Mutating a minibinder against an archaeal ASCH domain

The target is an ASCH domain-containing protein from Archaea, and the sequence here may be just one domain of it. The binding site is mostly loops, where exposed hydrophobic side chains sit among lysines and arginines.

Target sequence: MKALSLKQPFAELILQGKKKIELRKWNTGFRGEFLIHASKIPNEKAMKEFGFDKLPCGFIVGKANLVSVKKYKNEEEHRKDKDKHLASSLWGDYGFILENAERISPIPARGSLGFWDFNLKK

Starting minibinder, 65 residues: QYVDEDELFDLNKNGDYDKFNALMKKYAKEWYGLDESSYKNMKKFKDNFIEMFGEEAFQKFLDSL

Computed backbone of the complex, before any changes:
Amino acid sequence: MKALSLKQPFAELILQGKKKIELRKWNTGFRGEFLIHASKIPNEKAMKEFGFDKLPCGFIVGKANLVSVKKYKNEEEHRKDKDKHLASSLWGDYGFILENAERISPIPARGSLGFWDFNLKK
Amino acid sequence: QYVDEDELFDLNKNGDYDKFNALMKKYAKEWYGLDESSYKNMKKFKDNFIEMFGEEAFQKFLDSL
Repeated sequence: MKALSLKQPFAELILQGKKKIELRKWNTGFRGEFLIHASKIPNEKAMKEFGFDKLPCGFIVGKANLVSVKKYKNEEEHRKDKDKHLASSLWGDYGFILENAERISPIPARGSLGFWDFNLKK
Repeated sequence: QYVDEDELFDLNKNGDYDKFNALMKKYAKEWYGLDESSYKNMKKFKDNFIEMFGEEAFQKFLDSL
């Protein structure tokens, strides 16, 4: 199954339904369900800004559907979606549109680049 | 996790290809178990690399071997 690594608190914000768009500097043809992986090292500035003290890091924490990818053409288009991506144009021009985010029991996992393969079987 | 996506994009943007290529070699070995003879022919590594960084960057990586 595919997984995508995000720094906390952005994984948690997706699971809470507050973040609907994940920003990346690369495009993808992948669509469908993927596992949300919280990377080992969080974004400490964002943890403070969003009011989080401790969150799972180095774990698969949920799943979501990648339904489409939006390419932002300029700062104005990017800013219009700030309430959904909760970030800025510095994080990339490709918005991964997410639906059906669901929390799961944390599974320890080492993260990788891009959409990476995780085996749910033991 | 020793390979950071943001670091790789910064290195590529700044033209620090020696460091970029070194990190990608480390990633290929640690995550896929690949050595230099396998990079070109391992579909998952190639496709992931090209998806994130483009074909030109992949060709430069191969040319650096």

Nothing here is measured: the structures and the effects on binding all come from a model.

In the starting complex, binder residues V3, L8, M24, Y27 and M52 surround target L113, while binder E5, F9, E51 and M52 lie against target W26. Each candidate is made from, and compared with, the template, meaning the best design so far. Mutations are always in the binder, and target residues are labelled as such.

The first candidate, V3I, is predicted to leave binding about the same. Valine in this N-terminal loop rests against target L113, and isoleucine does too, so the extra carbon seems to fit without adding much.

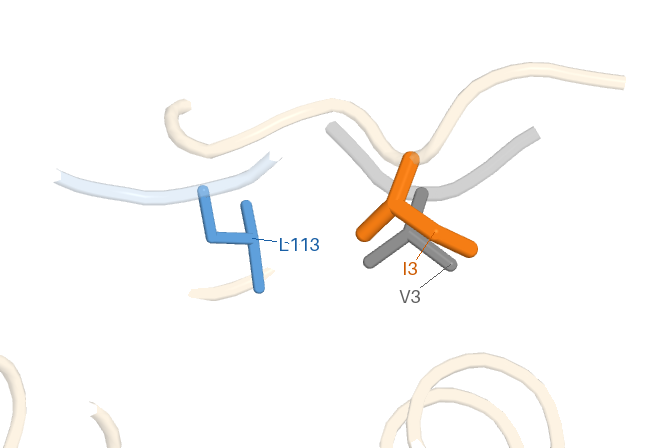
V3I beside target L113, with the old side chain gray, the new one orange and the target blue. Dashes in these pictures mark polar contacts in a single prediction; the text follows the consensus of the predictions, so the two can differ.

Combining F9I, W31L, M52K and F58Y is predicted to weaken binding greatly. In the template, F9 touches target K25 and W26, W31 covers target R110, G111, S112 and W116, and M52 meets target W26, L113 and G114. F58 has no steady contact. The candidate cannot be placed reliably on the target. Lost aromatic surface and a charge in a hydrophobic patch are both plausible causes.

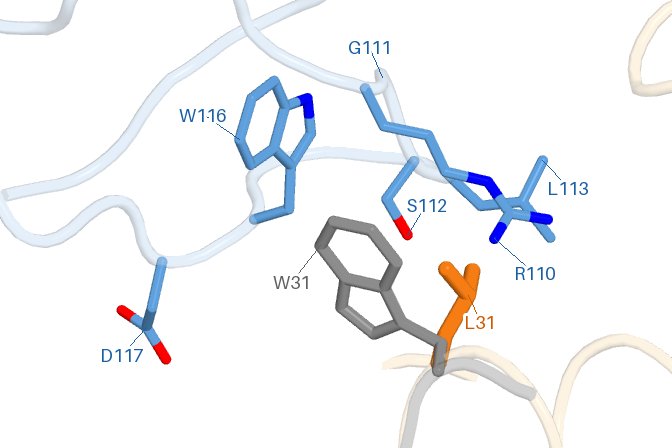
W31L overlaid on the template's pose, near target R110 to L113, W116 and D117.

With D4S, E30D, W31R and N48L, predicted binding hardly moves. On helix 4, L48 trades a hydrogen bond to the backbone of target L113 for packing against that residue. On helix 2, R31 gives up tryptophan's broad contact, while binder Y2 gains a backbone hydrogen bond with target G111. Positions 4 and 30 make little or no contact either way. Gains and losses may cancel.

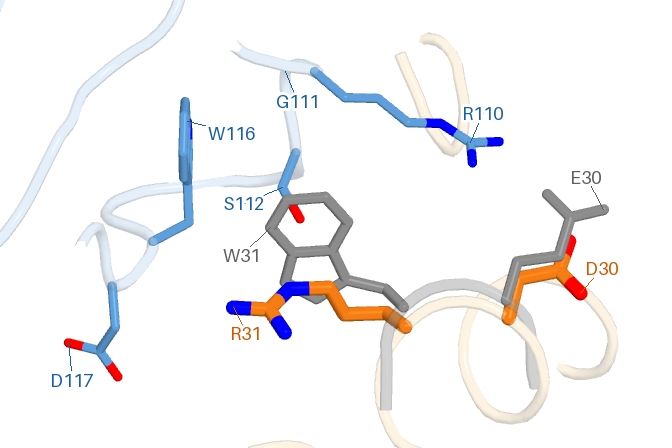
W31R and E30D with target R110 to S112, W116 and D117.

The set V3D, W31R, Y39F and Q59K is predicted to weaken binding. D3 leaves target L113 for a salt bridge with target K7, R31 hydrogen-bonds to the backbone of target G111, and positions 39 and 59 stay off the interface. Binder L8 and M24 also lose target L113, which suggests the new polar contacts do not repay the lost hydrophobic packing.

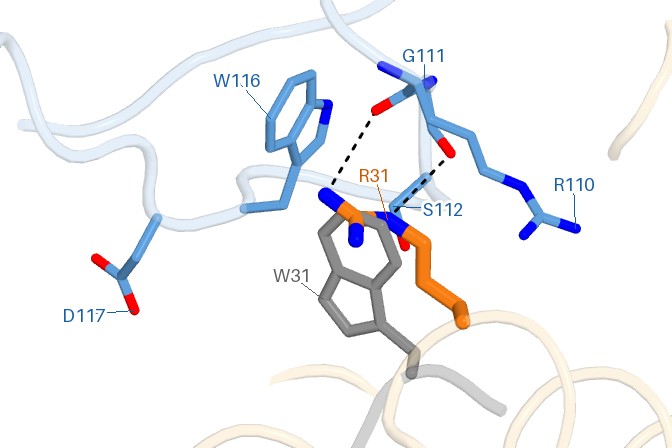
W31R near target R110 to S112, W116 and D117.

E5G alone sharply weakens predicted binding. From helix 1, E5 forms a salt bridge with target R24 and both hydrogen-bonds to and lies against target W26. The model finds no dependable pose for the mutant, but glycine has no side chain for these jobs and may also loosen the helix.

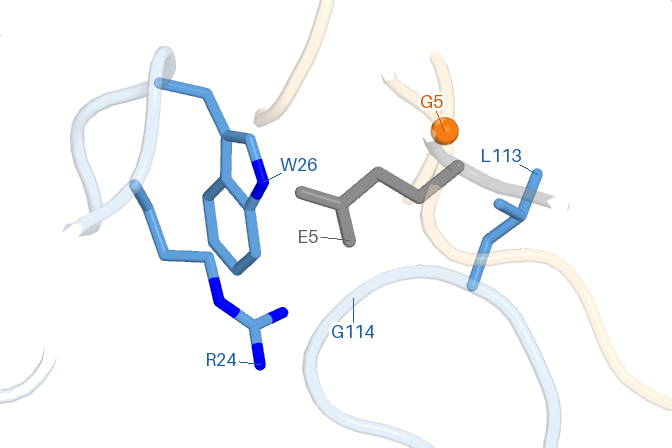
E5G with target R24, W26, L113 and G114.

Together, Q1Y, Y2E, Y27S and M52N are predicted to weaken binding severely. The first two positions only graze the target in the template, whereas Y27 hydrogen-bonds to target S112 and, like M52, covers target L113. Small polar replacements probably strip that cover, though the new pose is uncertain and no single mutation can be blamed.

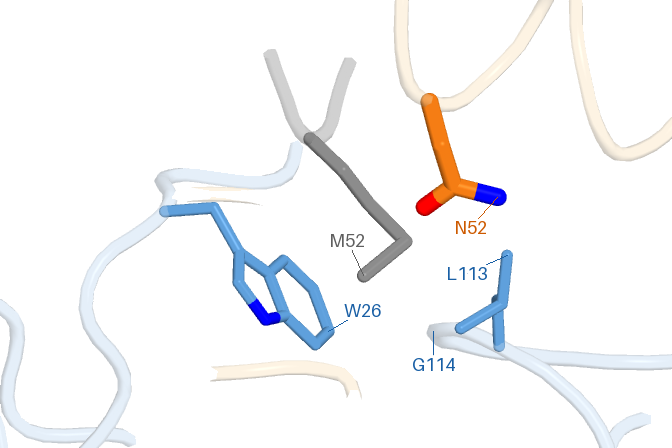
M52N with target W26, L113 and G114.

V3N is predicted to weaken binding. Its contacts cannot be read with confidence, but it puts a polar amide where valine meets target L113. Since isoleucine is tolerated and aspartate moves off that leucine, the position appears to prefer a nonpolar side chain.

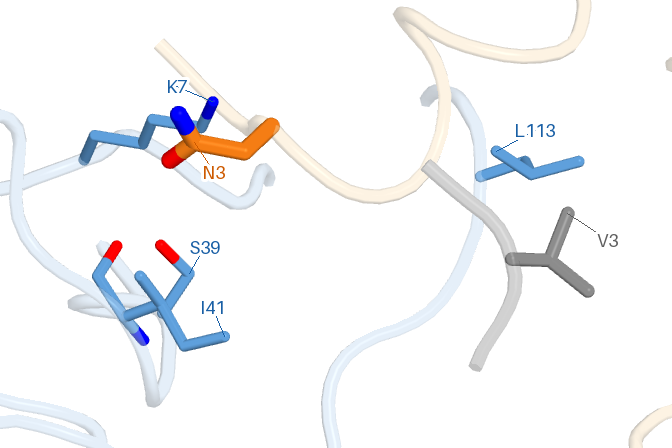
V3N overlaid on the template's pose, near target K7, S39, I41 and L113.

For E5M, the prediction is much weaker binding, with no settled pose. Methionine has roughly glutamate's reach but cannot pair with target R24 and accepts hydrogen bonds poorly, so filling the space is apparently not enough.

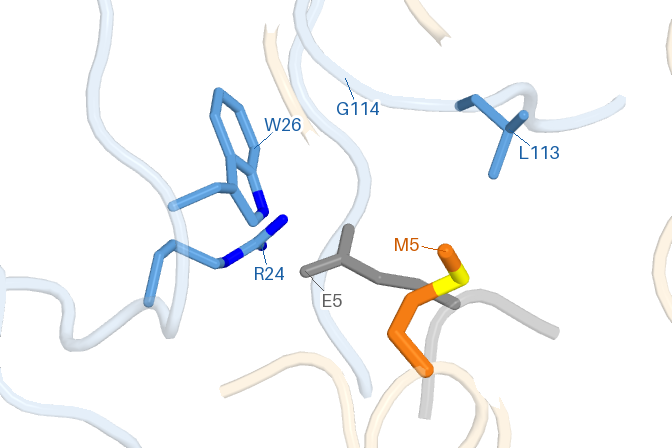
E5M with target R24, W26, L113 and G114.

E5Q is also predicted to weaken binding greatly, again without a trustworthy pose. Glutamine keeps glutamate's shape and can still hydrogen-bond, but it is neutral. Read alongside glycine and methionine, it points to the negative charge facing target R24 as the feature that matters.

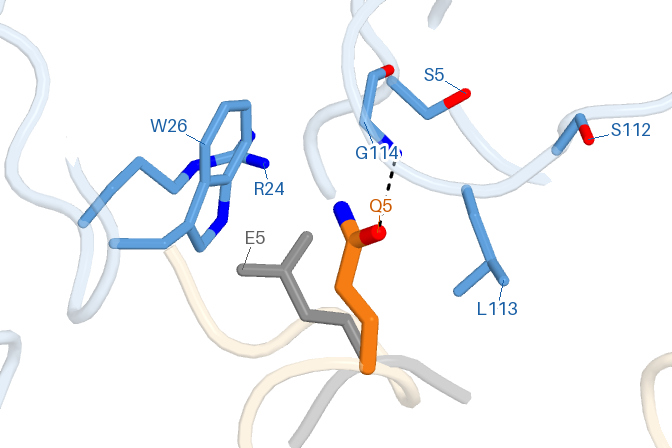
E5Q with target S5, R24, W26 and S112 to G114.

Q1E makes no real difference to predicted binding. Q1 brushes target S39 and R110 to S112, while E1 settles against target K40. A flexible chain end may gain little from changing partners.

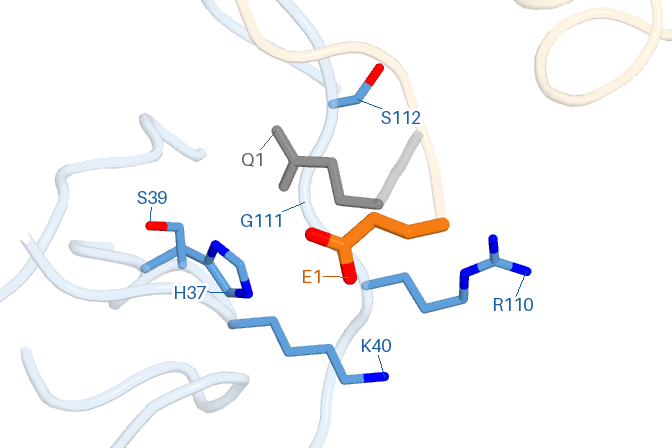
Q1E with target H37, S39, K40 and R110 to S112.

A candidate carrying Q1Y, E5M, D6S and Y27F is predicted to bind far more weakly. Its placement is unresolved, but it removes the acids that pair with target R24 and K7, plus the hydroxyl that bonds to target S112. E5M is damaging alone, so this says little about the others.

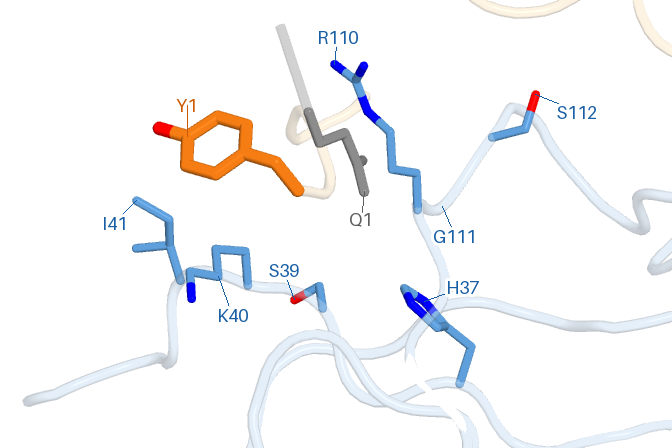
Q1Y with target H37, S39 to I41 and R110 to S112.

E51Y weakens predicted binding by a wide margin. E51, on helix 4, lies against target W26 and T28 and hydrogen-bonds to the threonine. A bulky ring may be unable to reproduce that fit, although there is no reliable pose to check.

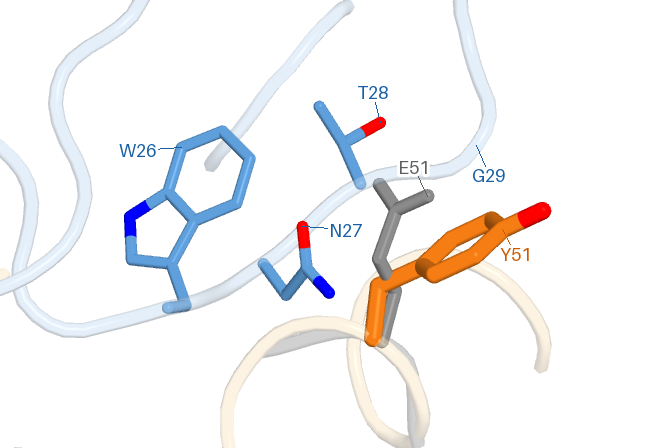
E51Y with target W26 to G29.

Reversing the charge with E51K is likewise predicted to weaken binding greatly, and leaves the pose in doubt. Lysine is flexible but cannot accept a hydrogen bond from target T28. Both replacements lose the carboxylate, which probably suits that hydroxyl and the generally basic site.

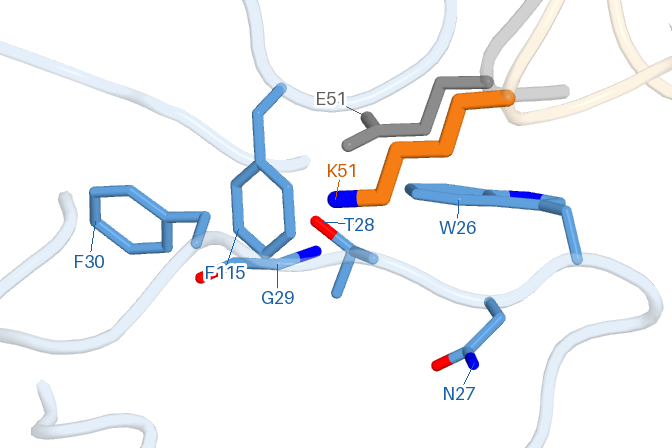
E51K overlaid on the template's pose, near target W26 to F30 and F115.

W31R by itself is predicted to strengthen binding, and this candidate becomes the template. Arginine keeps a hydrogen bond to target S112 but drops tryptophan's packing. Binder Y2 gains a backbone hydrogen bond with target G111, and binder Y27 moves its hydrogen bond from target S112 to the backbone of target L113, which binder N48 releases. Removing the large ring may let the binder settle better along this loop. The earlier combinations containing W31R show no gain, so their other mutations presumably mask it.

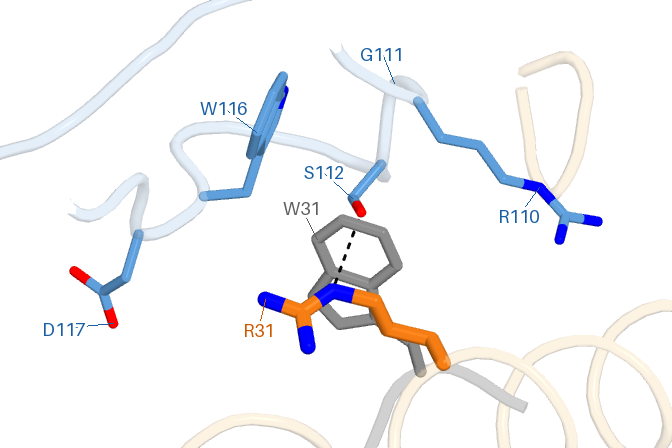
W31R with target R110 to S112, W116 and D117.

On this template, Y27Q is predicted to weaken binding sharply. Glutamine still touches target L113, but hydrogen-bonds to target S112 instead of the leucine's backbone, and the backbone link from binder Y2 to target G111 disappears. The rigid tyrosine on helix 2 may hold that whole arrangement together.

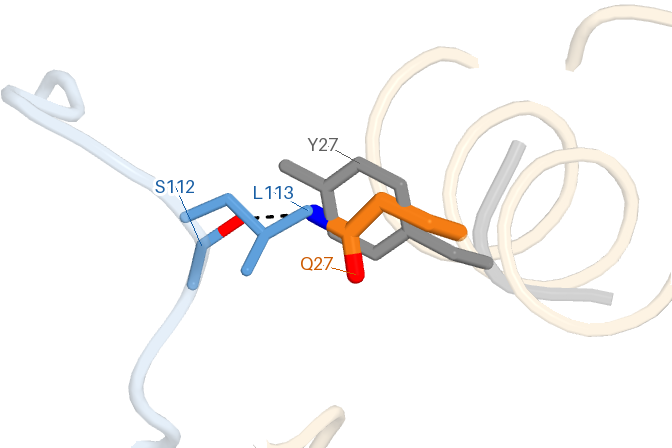
Y27Q with target S112 and L113.

Q1G, F9I, D18E and M52F together give much weaker predicted binding. I9 keeps contact with target K25 and W26, F52 keeps methionine's partners and adds target G114, and position 18 stays out of contact. G1 leaves target G111, binder Y2 loses its backbone bond there, and binder D6 loses its salt bridge to target K7. New contacts also appear, including a salt bridge from binder D10 to target K25, so the contacts only partly explain the drop.

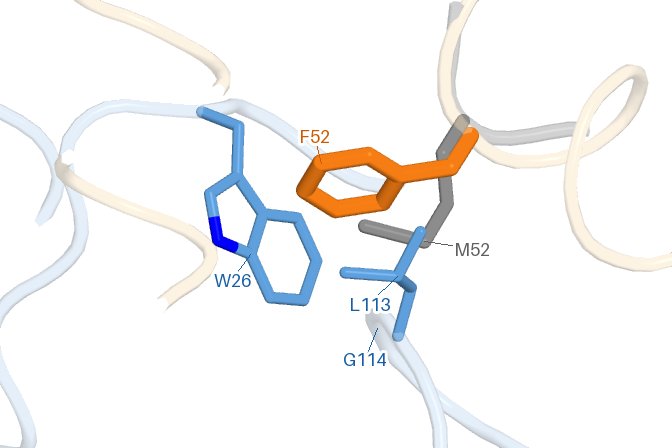
M52F with target W26, L113 and G114, the old binder overlaid on the new pose.

N21Y leaves predicted binding essentially unchanged. Neither side chain at this helix 2 position makes steady contact with the target, and the mutation is not kept.

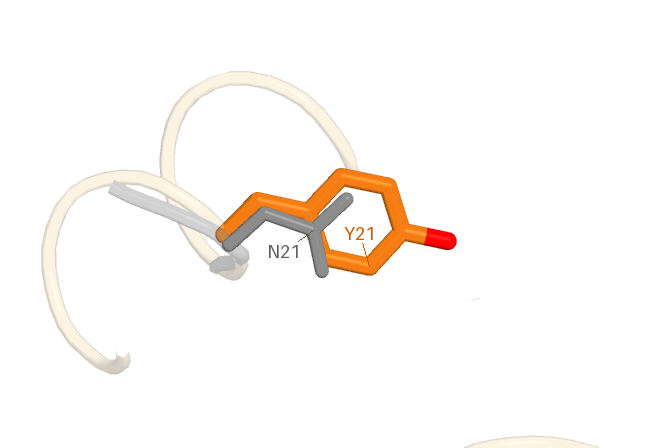
N21Y, with no target residue close enough to draw.

The combination E30D, Y39F, M42N and N48L is predicted to strengthen binding, and all four join W31R in the template. N48 only skims target L113 and F115 by now, whereas L48 packs against target L113. D30 loses the salt bridge E30 makes with target R110, binder K44 loses its own with target D117, and positions 39 and 42 stay off the interface. Better hydrophobic cover from leucine is a reasonable explanation, but N48L is never tested alone, and it also appears in an earlier combination that shows no gain.

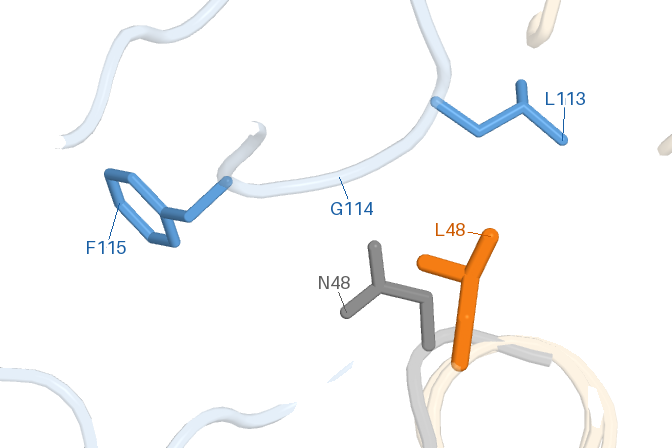
N48L with target L113, G114 and F115.

Q59K is predicted to have little effect on binding and is not kept. Neither glutamine nor lysine engages the target from this spot on helix 5.

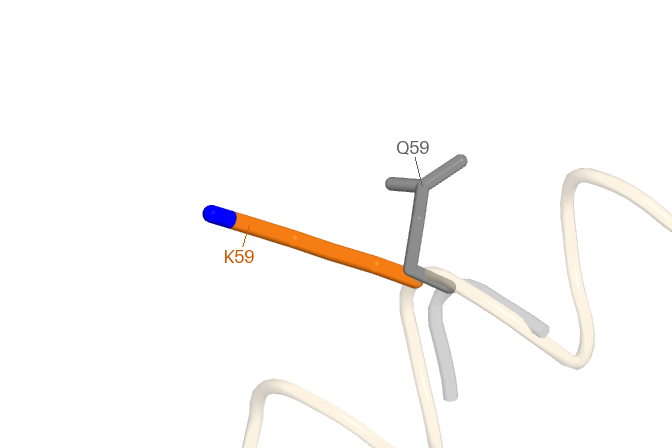
Q59K, with no target residue close enough to draw.

The best design overall carries E30D, W31R, Y39F, M42N and N48L. Its interface is modelled with confidence, and it is predicted to bind far more strongly than the starting design.

Final sequence: QYVDEDELFDLNKNGDYDKFNALMKKYAKDRYGLDESSFKNNKKFKDLFIEMFGEEAFQKFLDSL

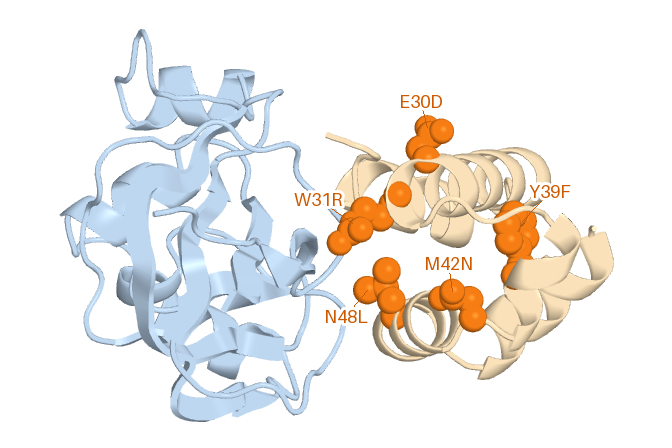
The final complex, with the target pale blue, the binder pale orange and side chains that differ from the start as orange spheres.

For this target, the predictions favor a nonpolar cradle around target L113, built from binder V3, L8, M24, Y27, L48 and M52, with binder F9 and M52 against target W26. They favor acids alongside it: glutamate at binder position 5 for target R24 and W26, and glutamate at 51 for target T28. Binder D4 and D6 also pair with target K7 in the final model, though neither is tested alone. Along the target's G111 to L113 loop, the preferred arrangement is tyrosine at binder position 27, arginine rather than tryptophan at 31, and a backbone hydrogen bond from binder Y2.

The same predictions argue against neutralizing binder E5, putting tyrosine or lysine at 51, replacing the ring at 27 with glutamine, or making position 3 polar. Single mutations away from the interface, as at 21 and 59, are expected to change little.